The target is the thioredoxin domain of peroxiredoxin bcp1, a peroxide-reducing enzyme from Schizosaccharomyces pombe.

Target sequence: IQVGDVIPDITLPDEDGTSIRLRDITANKGLVIFAYPKASTPGCTKQGCGFRDNYPKIQASDYEVLGLSFDTSKAQKAFKDKQNFPYHLLSDPKGELIKKLGAEKPGGGKLFRSHWIFEKGTG

The binder is a 125-residue nanobody, starting as: QVQLVESGGGLVQAGGSLRLACIASGRTFSEYSTAWFRQAPGKEREFVAAISESGRDTYYGESVKGRFTISRDNAKNTVYLQMNRLKPEDTAVYFCAAANMVLVGGEPILLKRFWGQGTQVTVSS

This is the structural model for those sequences.
């Protein structure tokens, strides 16, 4: 579990290709980011469904949820649509955010499954 | 609205013990999970321990597991952190927070709602 630091000022596309600037979210809400090695795998699906099932309580606490992986927006869209995730999935093929979060495994190109929590007003 | 006040901080020699208390005002404290965090100068705020609203479930950061114990007394609106075998690395400002807790894959996600002001713990060698 991660304690809320100031989120990096990074903008990434979501599953529709829409640019999401992370600090615009943390200006107004807390933010949970969860990372997974590859969209649409069993472990990633279980993790994402857990956030989906708890999403009403997370929202009621004034937090937002974002998924994060190396996948393209297209792969993230397929994952979101199949599982009916109510939150956005960020595409980070170059690992810009993944590297800053320290989620990348040694040797590069893969990541630890984890999550980070950023507090409202930290961005 | 819940207001939280930490107490019990201070200066202690390495190997010693301290007991922190997070004392709440407000009738709804028993409805929240409570967690302790700590922050050393120039470092990120670090999770220390959490306890469910009933007191039945507890969670610890790896750096404190086996040395720190969290407990609660809902009749007194108080959550305690017993800190044993303290090390200089435990030096930090300790904050309590009232939170809503959700479990995702067995991991507690702490959605912090109210924070205390913090209490300084200094462990000298």
């Amino acid at each position: 579990i991660q304690v809320g630091d100031v989120i990096p000022d990074i903008t990434l596309p979501d599953e529709d290709g829409t640019s999401i600037r992370l600090r615009d979210i943390t200006a107004n809400k807390g933010l949970v980011i969860f990372a997974y090695p590859k969209a649409s795998t069993p472990g990633c699906t279980k993790q994402g469904c857990g956030f989906r099932d708890n999403y009403p309580k997370i929202q009621a606490s004034d937090y937002e949820v974002l998924g994060l992986s190396f996948d393209t927006s297209k792969a993230q869209k397929a994952f979101k649509d199949k599982q009916n995730f109510p939150y956005h999935l960020l595409s980070d093929p170059k690992g810009e955010l993944i590297k800053k979060l320290g989620a990348e495994k040694p040797g590069g190109g893969k990541l630890f499954r984890s999550h980070w929590i950023f507090e409202k007003g930290t961005g | 609205q819940v207001q939280l006040v930490e107490s019990g901080g201070g200066l202690v020699q390495a190997g010693g013990s301290l007991r922190l208390a997070c004392i709440a005002s407000g009738r709804t404290f028993s409805e929240y999970s409570t967690a302790w965090f700590r922050q050393a100068p120039g470092k990120e705020r670090e999770f220390v321990a959490a306890i469910s609203e009933s007191g039945r479930d507890t969670y610890y950061g790896e750096s404190v597991k086996g040395r720190f114990t969290i407990s609660r007394d809902n009749a007194k609106n108080t959550v305690y952190l017993q800190m044993n075998r303290l090390k200089p690395e435990d030096t930090a400002v300790y904050f309590c927070a009232a939170a809503n807790m959700v479990l995702v894959g067995g991991e507690p996600i702490l959605l912090k709602r109210f924070w205390g002001q913090g209490t300084q713990v200094t462990v000298s060698s």

The target site combines a helical stretch from Gly43 to Ser61, strand residues including Tyr63, His115 and Ile117, and loop residues including Ile1, Val3 and Glu119. The nanobody meets it mainly through its CDR3 loop. Numbering runs sequentially along each chain, without an antibody scheme, and every change is to the binder. Nothing here is measured: all structures and outcomes are predictions.

## Mutant 1

Q: Does Val102Met + Glu107Val + Arg113Ile retain, exceed or fall short of the starting design's predicted binding?

A: It falls far short. In the starting CDR3, Val102 rests against target Asn54, Lys57 and Ile58, Glu107 grazes target His115, and Arg113 meets target Ser61. The mutant cannot be placed reliably, so contacts cannot identify the culprit.

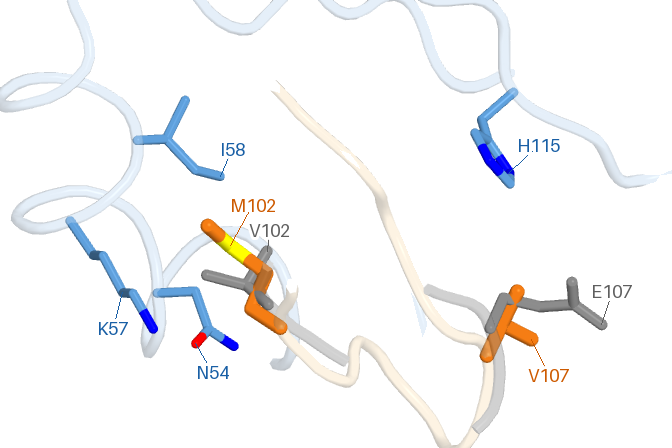
Val102Met and Glu107Val, with old side chains gray, new ones orange, and target Asn54, Lys57, Ile58 and His115 blue. Dashes in these pictures mark polar contacts in a single prediction; the description keeps to bonds found in a majority of the models.

## Mutant 2

Q: Would Val104Ile + Lys112Gly + Arg113Lys be a step backward?

A: Yes, predicted binding worsens greatly. Binder Val104 sits against target Gly50 and Phe51, while Lys112 makes a salt bridge to target Glu119 and a backbone hydrogen bond to Tyr63. No dependable complex emerges. Crowding at 104 or a loop loosened by glycine could contribute.

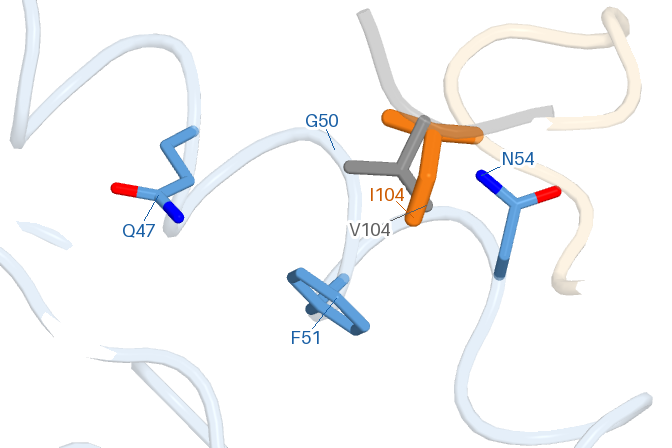
Val104Ile with target Gln47, Gly50, Phe51 and Asn54.

## Mutant 3

Q: Would swapping the starting design for Val102Phe + Gly105Leu improve our binder?

A: Yes, a predicted improvement. Binder Phe102 keeps target Asn54 and Ile58 and trades Lys57 for Phe51. Leu105 reaches target Lys46 and Gln47, where glycine has no lasting contact. Binder Val104 also gains Gln47, although Leu103 loses its backbone hydrogen bond to Asn54.

The larger side chains probably bury more of the helix, but their contributions cannot be separated. Both carry forward in the best design so far.

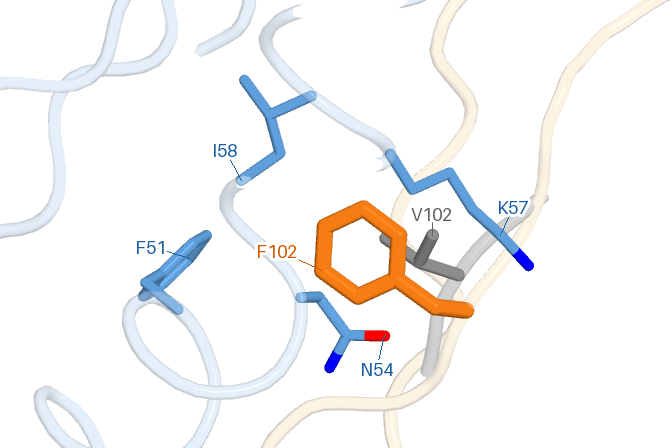
Val102Phe with target Phe51, Asn54, Lys57 and Ile58.

## Mutant 4

Q: Does Asn100Ser + Leu103Ser + Lys112Tyr reduce the binder's hold on the target?

A: Yes, the predicted hold is greatly reduced. Binder Asn100 lies against target Lys57 and hydrogen-bonds to Ser61, which a shorter serine may not reach. Tyrosine at 112 cannot make the salt bridge to target Glu119. With no trustworthy placement, these remain possible causes only.

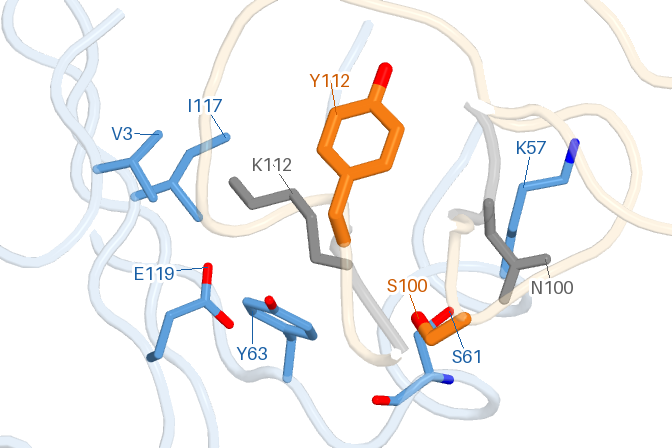
Asn100Ser and Lys112Tyr, overlaid on the earlier design's pose, with target Val3, Lys57, Ser61, Tyr63 and Glu119.

## Mutant 5

Q: Does Asn100Thr + Phe102Leu + Arg113Gln retain, exceed or fall short of the predicted binding of the best design so far?

A: It falls far short. Thr100 lacks the hydrogen bond to target Ser61, Gln113 leaves that same serine, and Leu102 misses target Phe51. The binder shifts and its Lys112 salt bridge breaks. New contacts, including binder Leu111 with target Ile117, apparently cannot compensate.

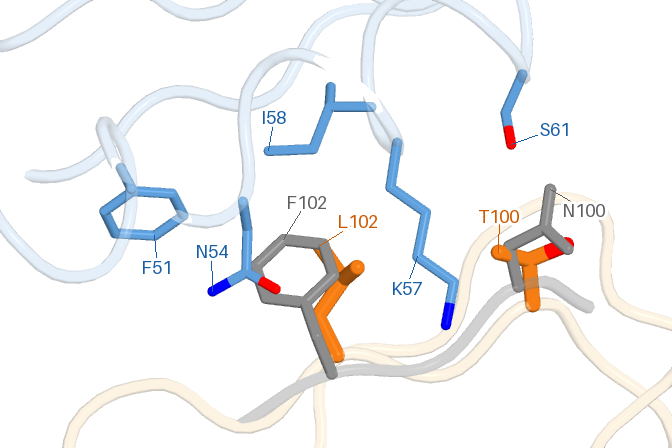
Phe102Leu and Asn100Thr with target Phe51, Asn54, Lys57, Ile58 and Ser61.

## Mutant 6

Q: Would Asn100His + Leu103Thr + Ile109Asp be a step backward?

A: Yes, a large one in predicted binding. Binder Ile109 nestles against target Phe51 and His115, and aspartate there would probably pay heavily to shed its water. The mutant's position is uncertain, however, and the other changes may share the blame.

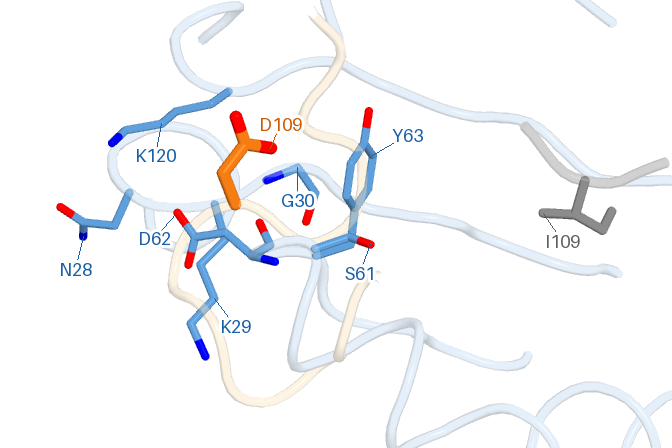
Ile109Asp, overlaid on the earlier design's pose, with target Asn28, Lys29, Gly30, Ser61, Asp62, Tyr63 and Lys120.

## Mutant 7

Q: Would switching to Phe102Leu + Leu111Asp + Arg113Leu improve our binder?

A: No, a major predicted setback. Binder Leu111 covers target Ile58, Ser61 and Tyr63. Putting a charge on that largely nonpolar patch while removing the ring at 102 plausibly undermines the packing, though there is no reliable complex to inspect.

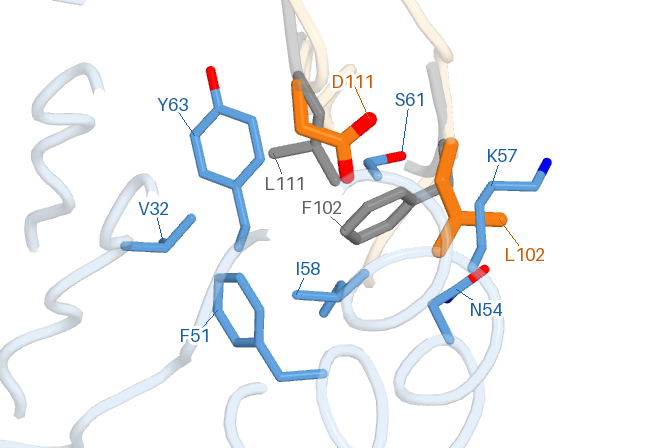
Phe102Leu and Leu111Asp, overlaid on the earlier design's pose, with target Phe51, Asn54, Ile58, Ser61 and Tyr63.

## Mutant 8

Q: Does Phe102Val + Leu105Asp + Lys112Gly loosen the binder's hold?

A: Yes, the modelled hold is reduced. Val102 loses target Phe51. Asp105 forms a salt bridge with target Lys46 but gives up Gln47. Gly112 keeps the backbone bond to target Tyr63, which needs no side chain, but loses the bridge to Glu119. The new charge pair and binder Leu103's restored bond to target Asn54 seem insufficient to repay these losses.

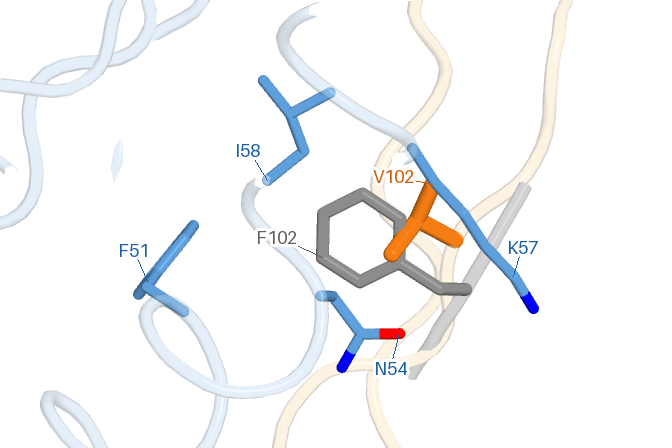
Phe102Val with target Phe51, Asn54, Lys57 and Ile58.

## Mutant 9

Q: Does Leu103Thr + Ile109Val + Leu111Trp match, exceed or fall short of the best design so far?

A: Its predicted binding falls short. Val109 keeps target Phe51 and His115, and Trp111 adds target Lys57 and a hydrogen bond to Ser61. But Thr103 has no steady partner, and binder Val104 leaves target Gly50 and Phe51. Accommodating the bulky tryptophan may cost packing elsewhere in the loop.

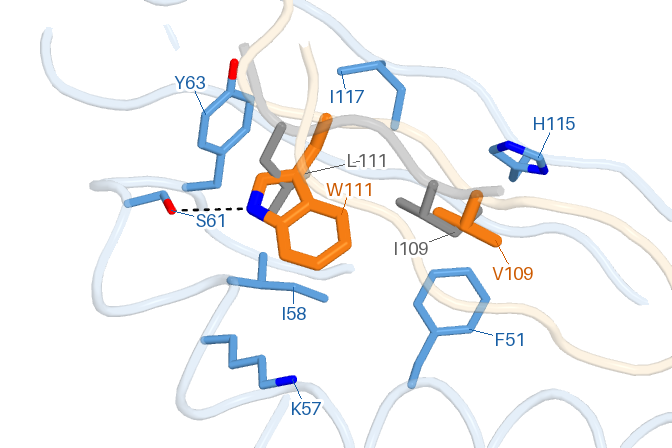
Leu111Trp and Ile109Val with target Phe51, Lys57, Ile58, Ser61, Tyr63 and His115.

## Mutant 10

Q: Would Val104Phe + Ile109Leu + Leu111Trp set this binder back?

A: Yes, computed binding is much worse. Binder Val104 fits against target Gln47, Gly50 and Phe51, close to the helix backbone, where a ring may lack room. Every replacement is hydrophobic, yet no convincing arrangement results, suggesting that shape matters too.

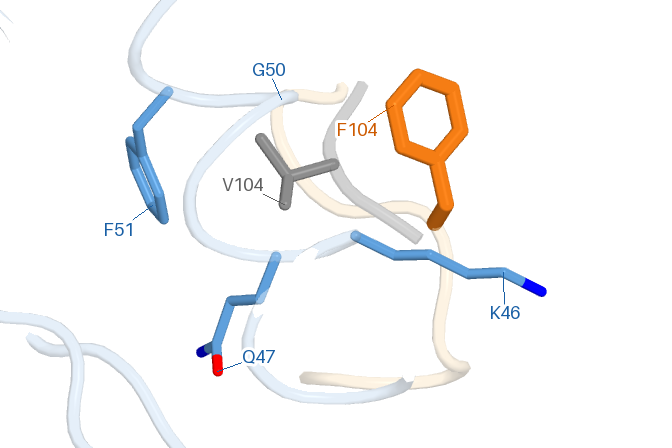
Val104Phe with target Lys46, Gln47, Gly50 and Phe51.

## Mutant 11

Q: Would adopting Met101Glu + Phe102Leu + Lys112Asn give us a better binder?

A: No, a severe setback is predicted. Binder Met101 only brushes target Lys57. Glutamate might pair with that lysine, but the mutant also removes the ring facing target Phe51 and the charge facing Glu119. Its placement is too uncertain to separate these effects.

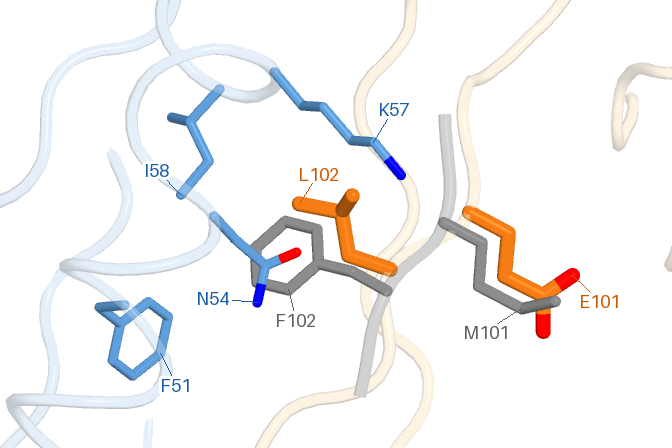
Phe102Leu and Met101Glu with target Phe51, Asn54, Lys57 and Ile58.

## Mutant 12

Q: May I ask whether Phe102His + Leu103Asn + Val104Asn reduces the hold?

A: Yes, the expected hold drops sharply. Binder Phe102 and Val104 both touch target Phe51, and polar replacements probably cover that ring less favorably. No well-defined complex is available to check this.

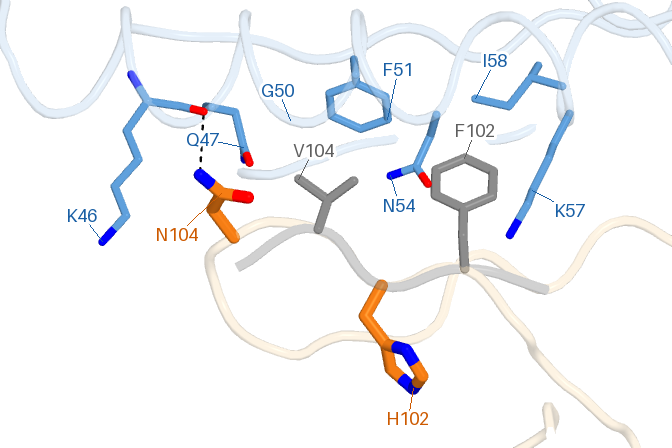
Val104Asn and Phe102His with target Gln47, Gly50, Phe51, Asn54 and Ile58.

## Mutant 13

Q: Does Ser33Ala + Asn100Pro retain, exceed or fall short of the predicted binding of the best design so far?

A: It falls short. Position 33, in CDR1, has no persistent target contact before or after. Pro100 only skims target Lys57 and Ser61, without asparagine's hydrogen bond. Binder Lys112 loses its salt bridge and binder Arg113 leaves Ser61, perhaps because proline reshapes the loop.

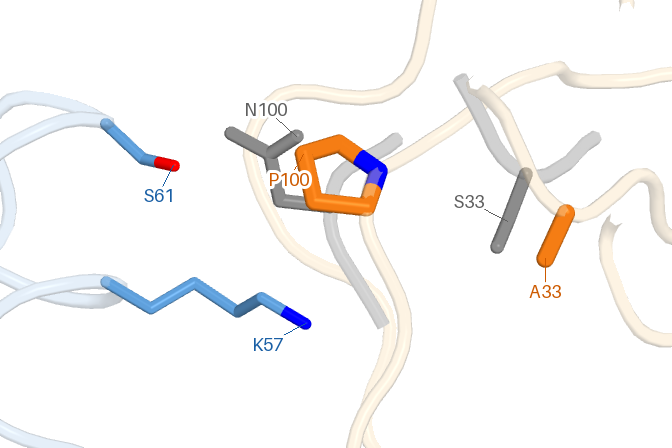
Asn100Pro and Ser33Ala with target Lys57 and Ser61.

## Mutant 14

Q: Would Phe102Asn + Val104Leu + Leu111Phe be a step backward?

A: Yes, predicted binding deteriorates badly. Asn102 replaces the ring against target Phe51 and Ile58 with a small amide, while 104 and 111 grow at already occupied spots. Lost packing and crowding are both plausible, but the mutant finds no credible position.

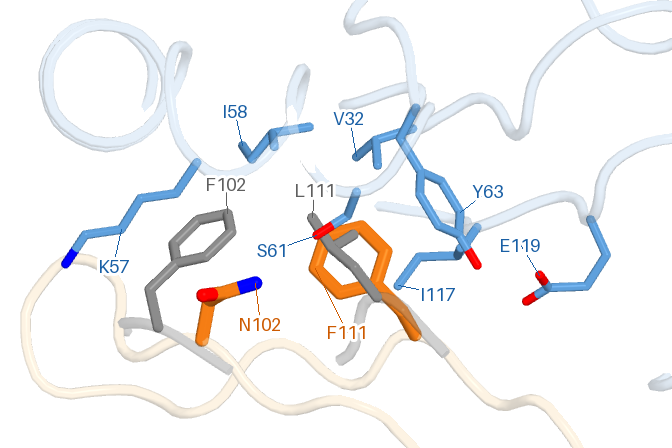
Leu111Phe and Phe102Asn with target Val32, Lys57, Ile58, Ser61 and Tyr63.

## Mutant 15

Q: Would trading the best design so far for Asn100Pro + Leu103Val improve our binder?

A: No, a predicted setback. Val103, like leucine, only grazes target Asn54. Pro100 again gives up the hydrogen bond to target Ser61, binder Arg113 leaves that serine, and Lys112 loses its bridge to target Glu119. Mutant 13 shares these losses, which points toward proline as their cause.

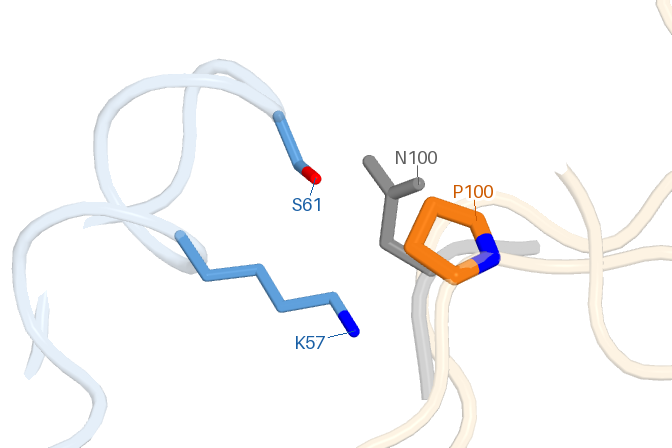
Asn100Pro with target Lys57 and Ser61.

## Mutant 16

Q: Does Asn100Gly + Leu110Glu weaken the binder's grip?

A: Yes, the computed grip is far weaker. Gly100 removes the side chain meeting target Lys57 and Ser61, and Glu110 puts a charge where leucine lightly touches target Ile117. Added flexibility or misplaced charge could matter, but the modelled complex is too uncertain to say.

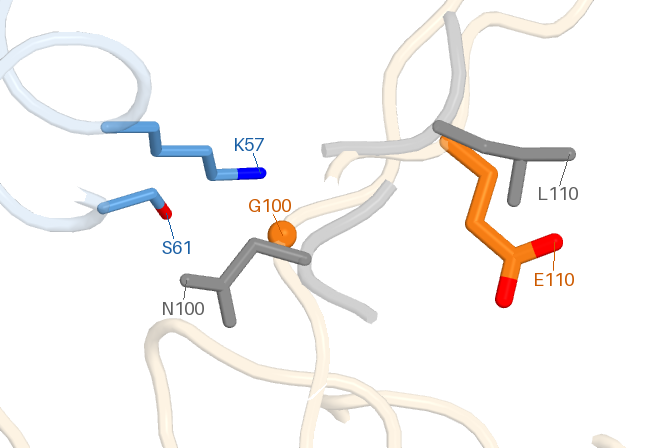
Asn100Gly and Leu110Glu with target Lys57 and Ser61.

## Mutant 17

Q: Does Asn100Pro + Leu103Val + Lys112Ile retain, exceed or fall short of the predicted binding of the best design so far?

A: It exceeds it. Pro100 and Val103 make only glancing contacts. Ile112 forgoes the salt bridge, keeps the backbone bond to target Tyr63 and settles against target Val3. Binder Glu107 gains a hydrogen bond to target His115, and framework Trp115 gains one to target Glu119.

Only Lys112Ile separates this from mutant 15, so it earns the credit in this background. Isoleucine probably suits the nonpolar Val3 while leaving Glu119 free for another partner. All three changes carry forward.

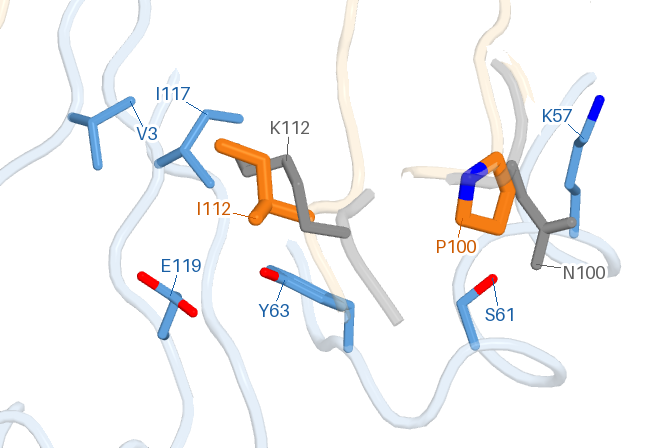
Lys112Ile and Asn100Pro with target Val3, Lys57, Ser61, Tyr63, Ile117 and Glu119.

## What the target wants

The overall best is mutant 17, carrying Asn100Pro + Val102Phe + Leu103Val + Gly105Leu + Lys112Ile. It is predicted to be far better than the start, with moderate confidence in its interface.

Final sequence: QVQLVESGGGLVQAGGSLRLACIASGRTFSEYSTAWFRQAPGKEREFVAAISESGRDTYYGESVKGRFTISRDNAKNTVYLQMNRLKPEDTAVYFCAAAPMFVVLGEPILLIRFWGQGTQVTVSS

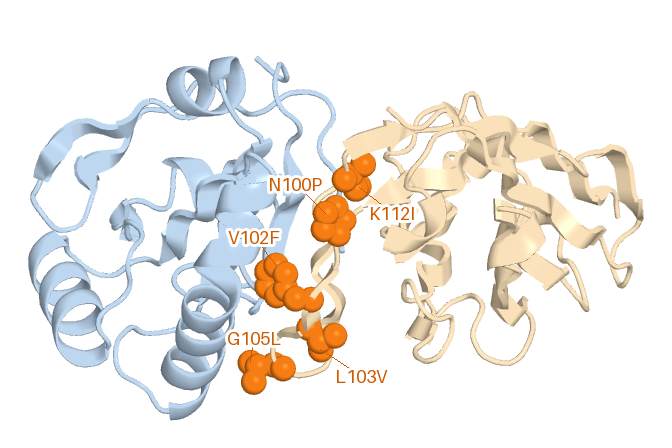
The final complex, with the target pale blue, the binder pale orange and side chains differing from the start as orange spheres.

The predictions favor a closely fitted, mostly hydrophobic CDR3. Around target Phe51, that means phenylalanine at binder 102, compact valine at 104 and isoleucine at 109. Leucine at 105 covers target Lys46 and Gln47, and leucine at 111 covers target Ile58, Ser61 and Tyr63. Alongside Pro100 and Val103, isoleucine is preferred to lysine at 112, joining framework Phe37 and Trp115 on target Val3. Hydrogen bonds to target Lys57, Tyr63, His115 and Glu119 complete the interface.

The predictions disfavor mutants with smaller or polar residues at 102, larger or polar ones at 104, aromatic bulk at 111, or aspartate at 105, 109 or 111. Those changes all come with others, so each warning is tentative. Overall, the predictions favor preserving nonpolar fit over adding a salt bridge at its expense.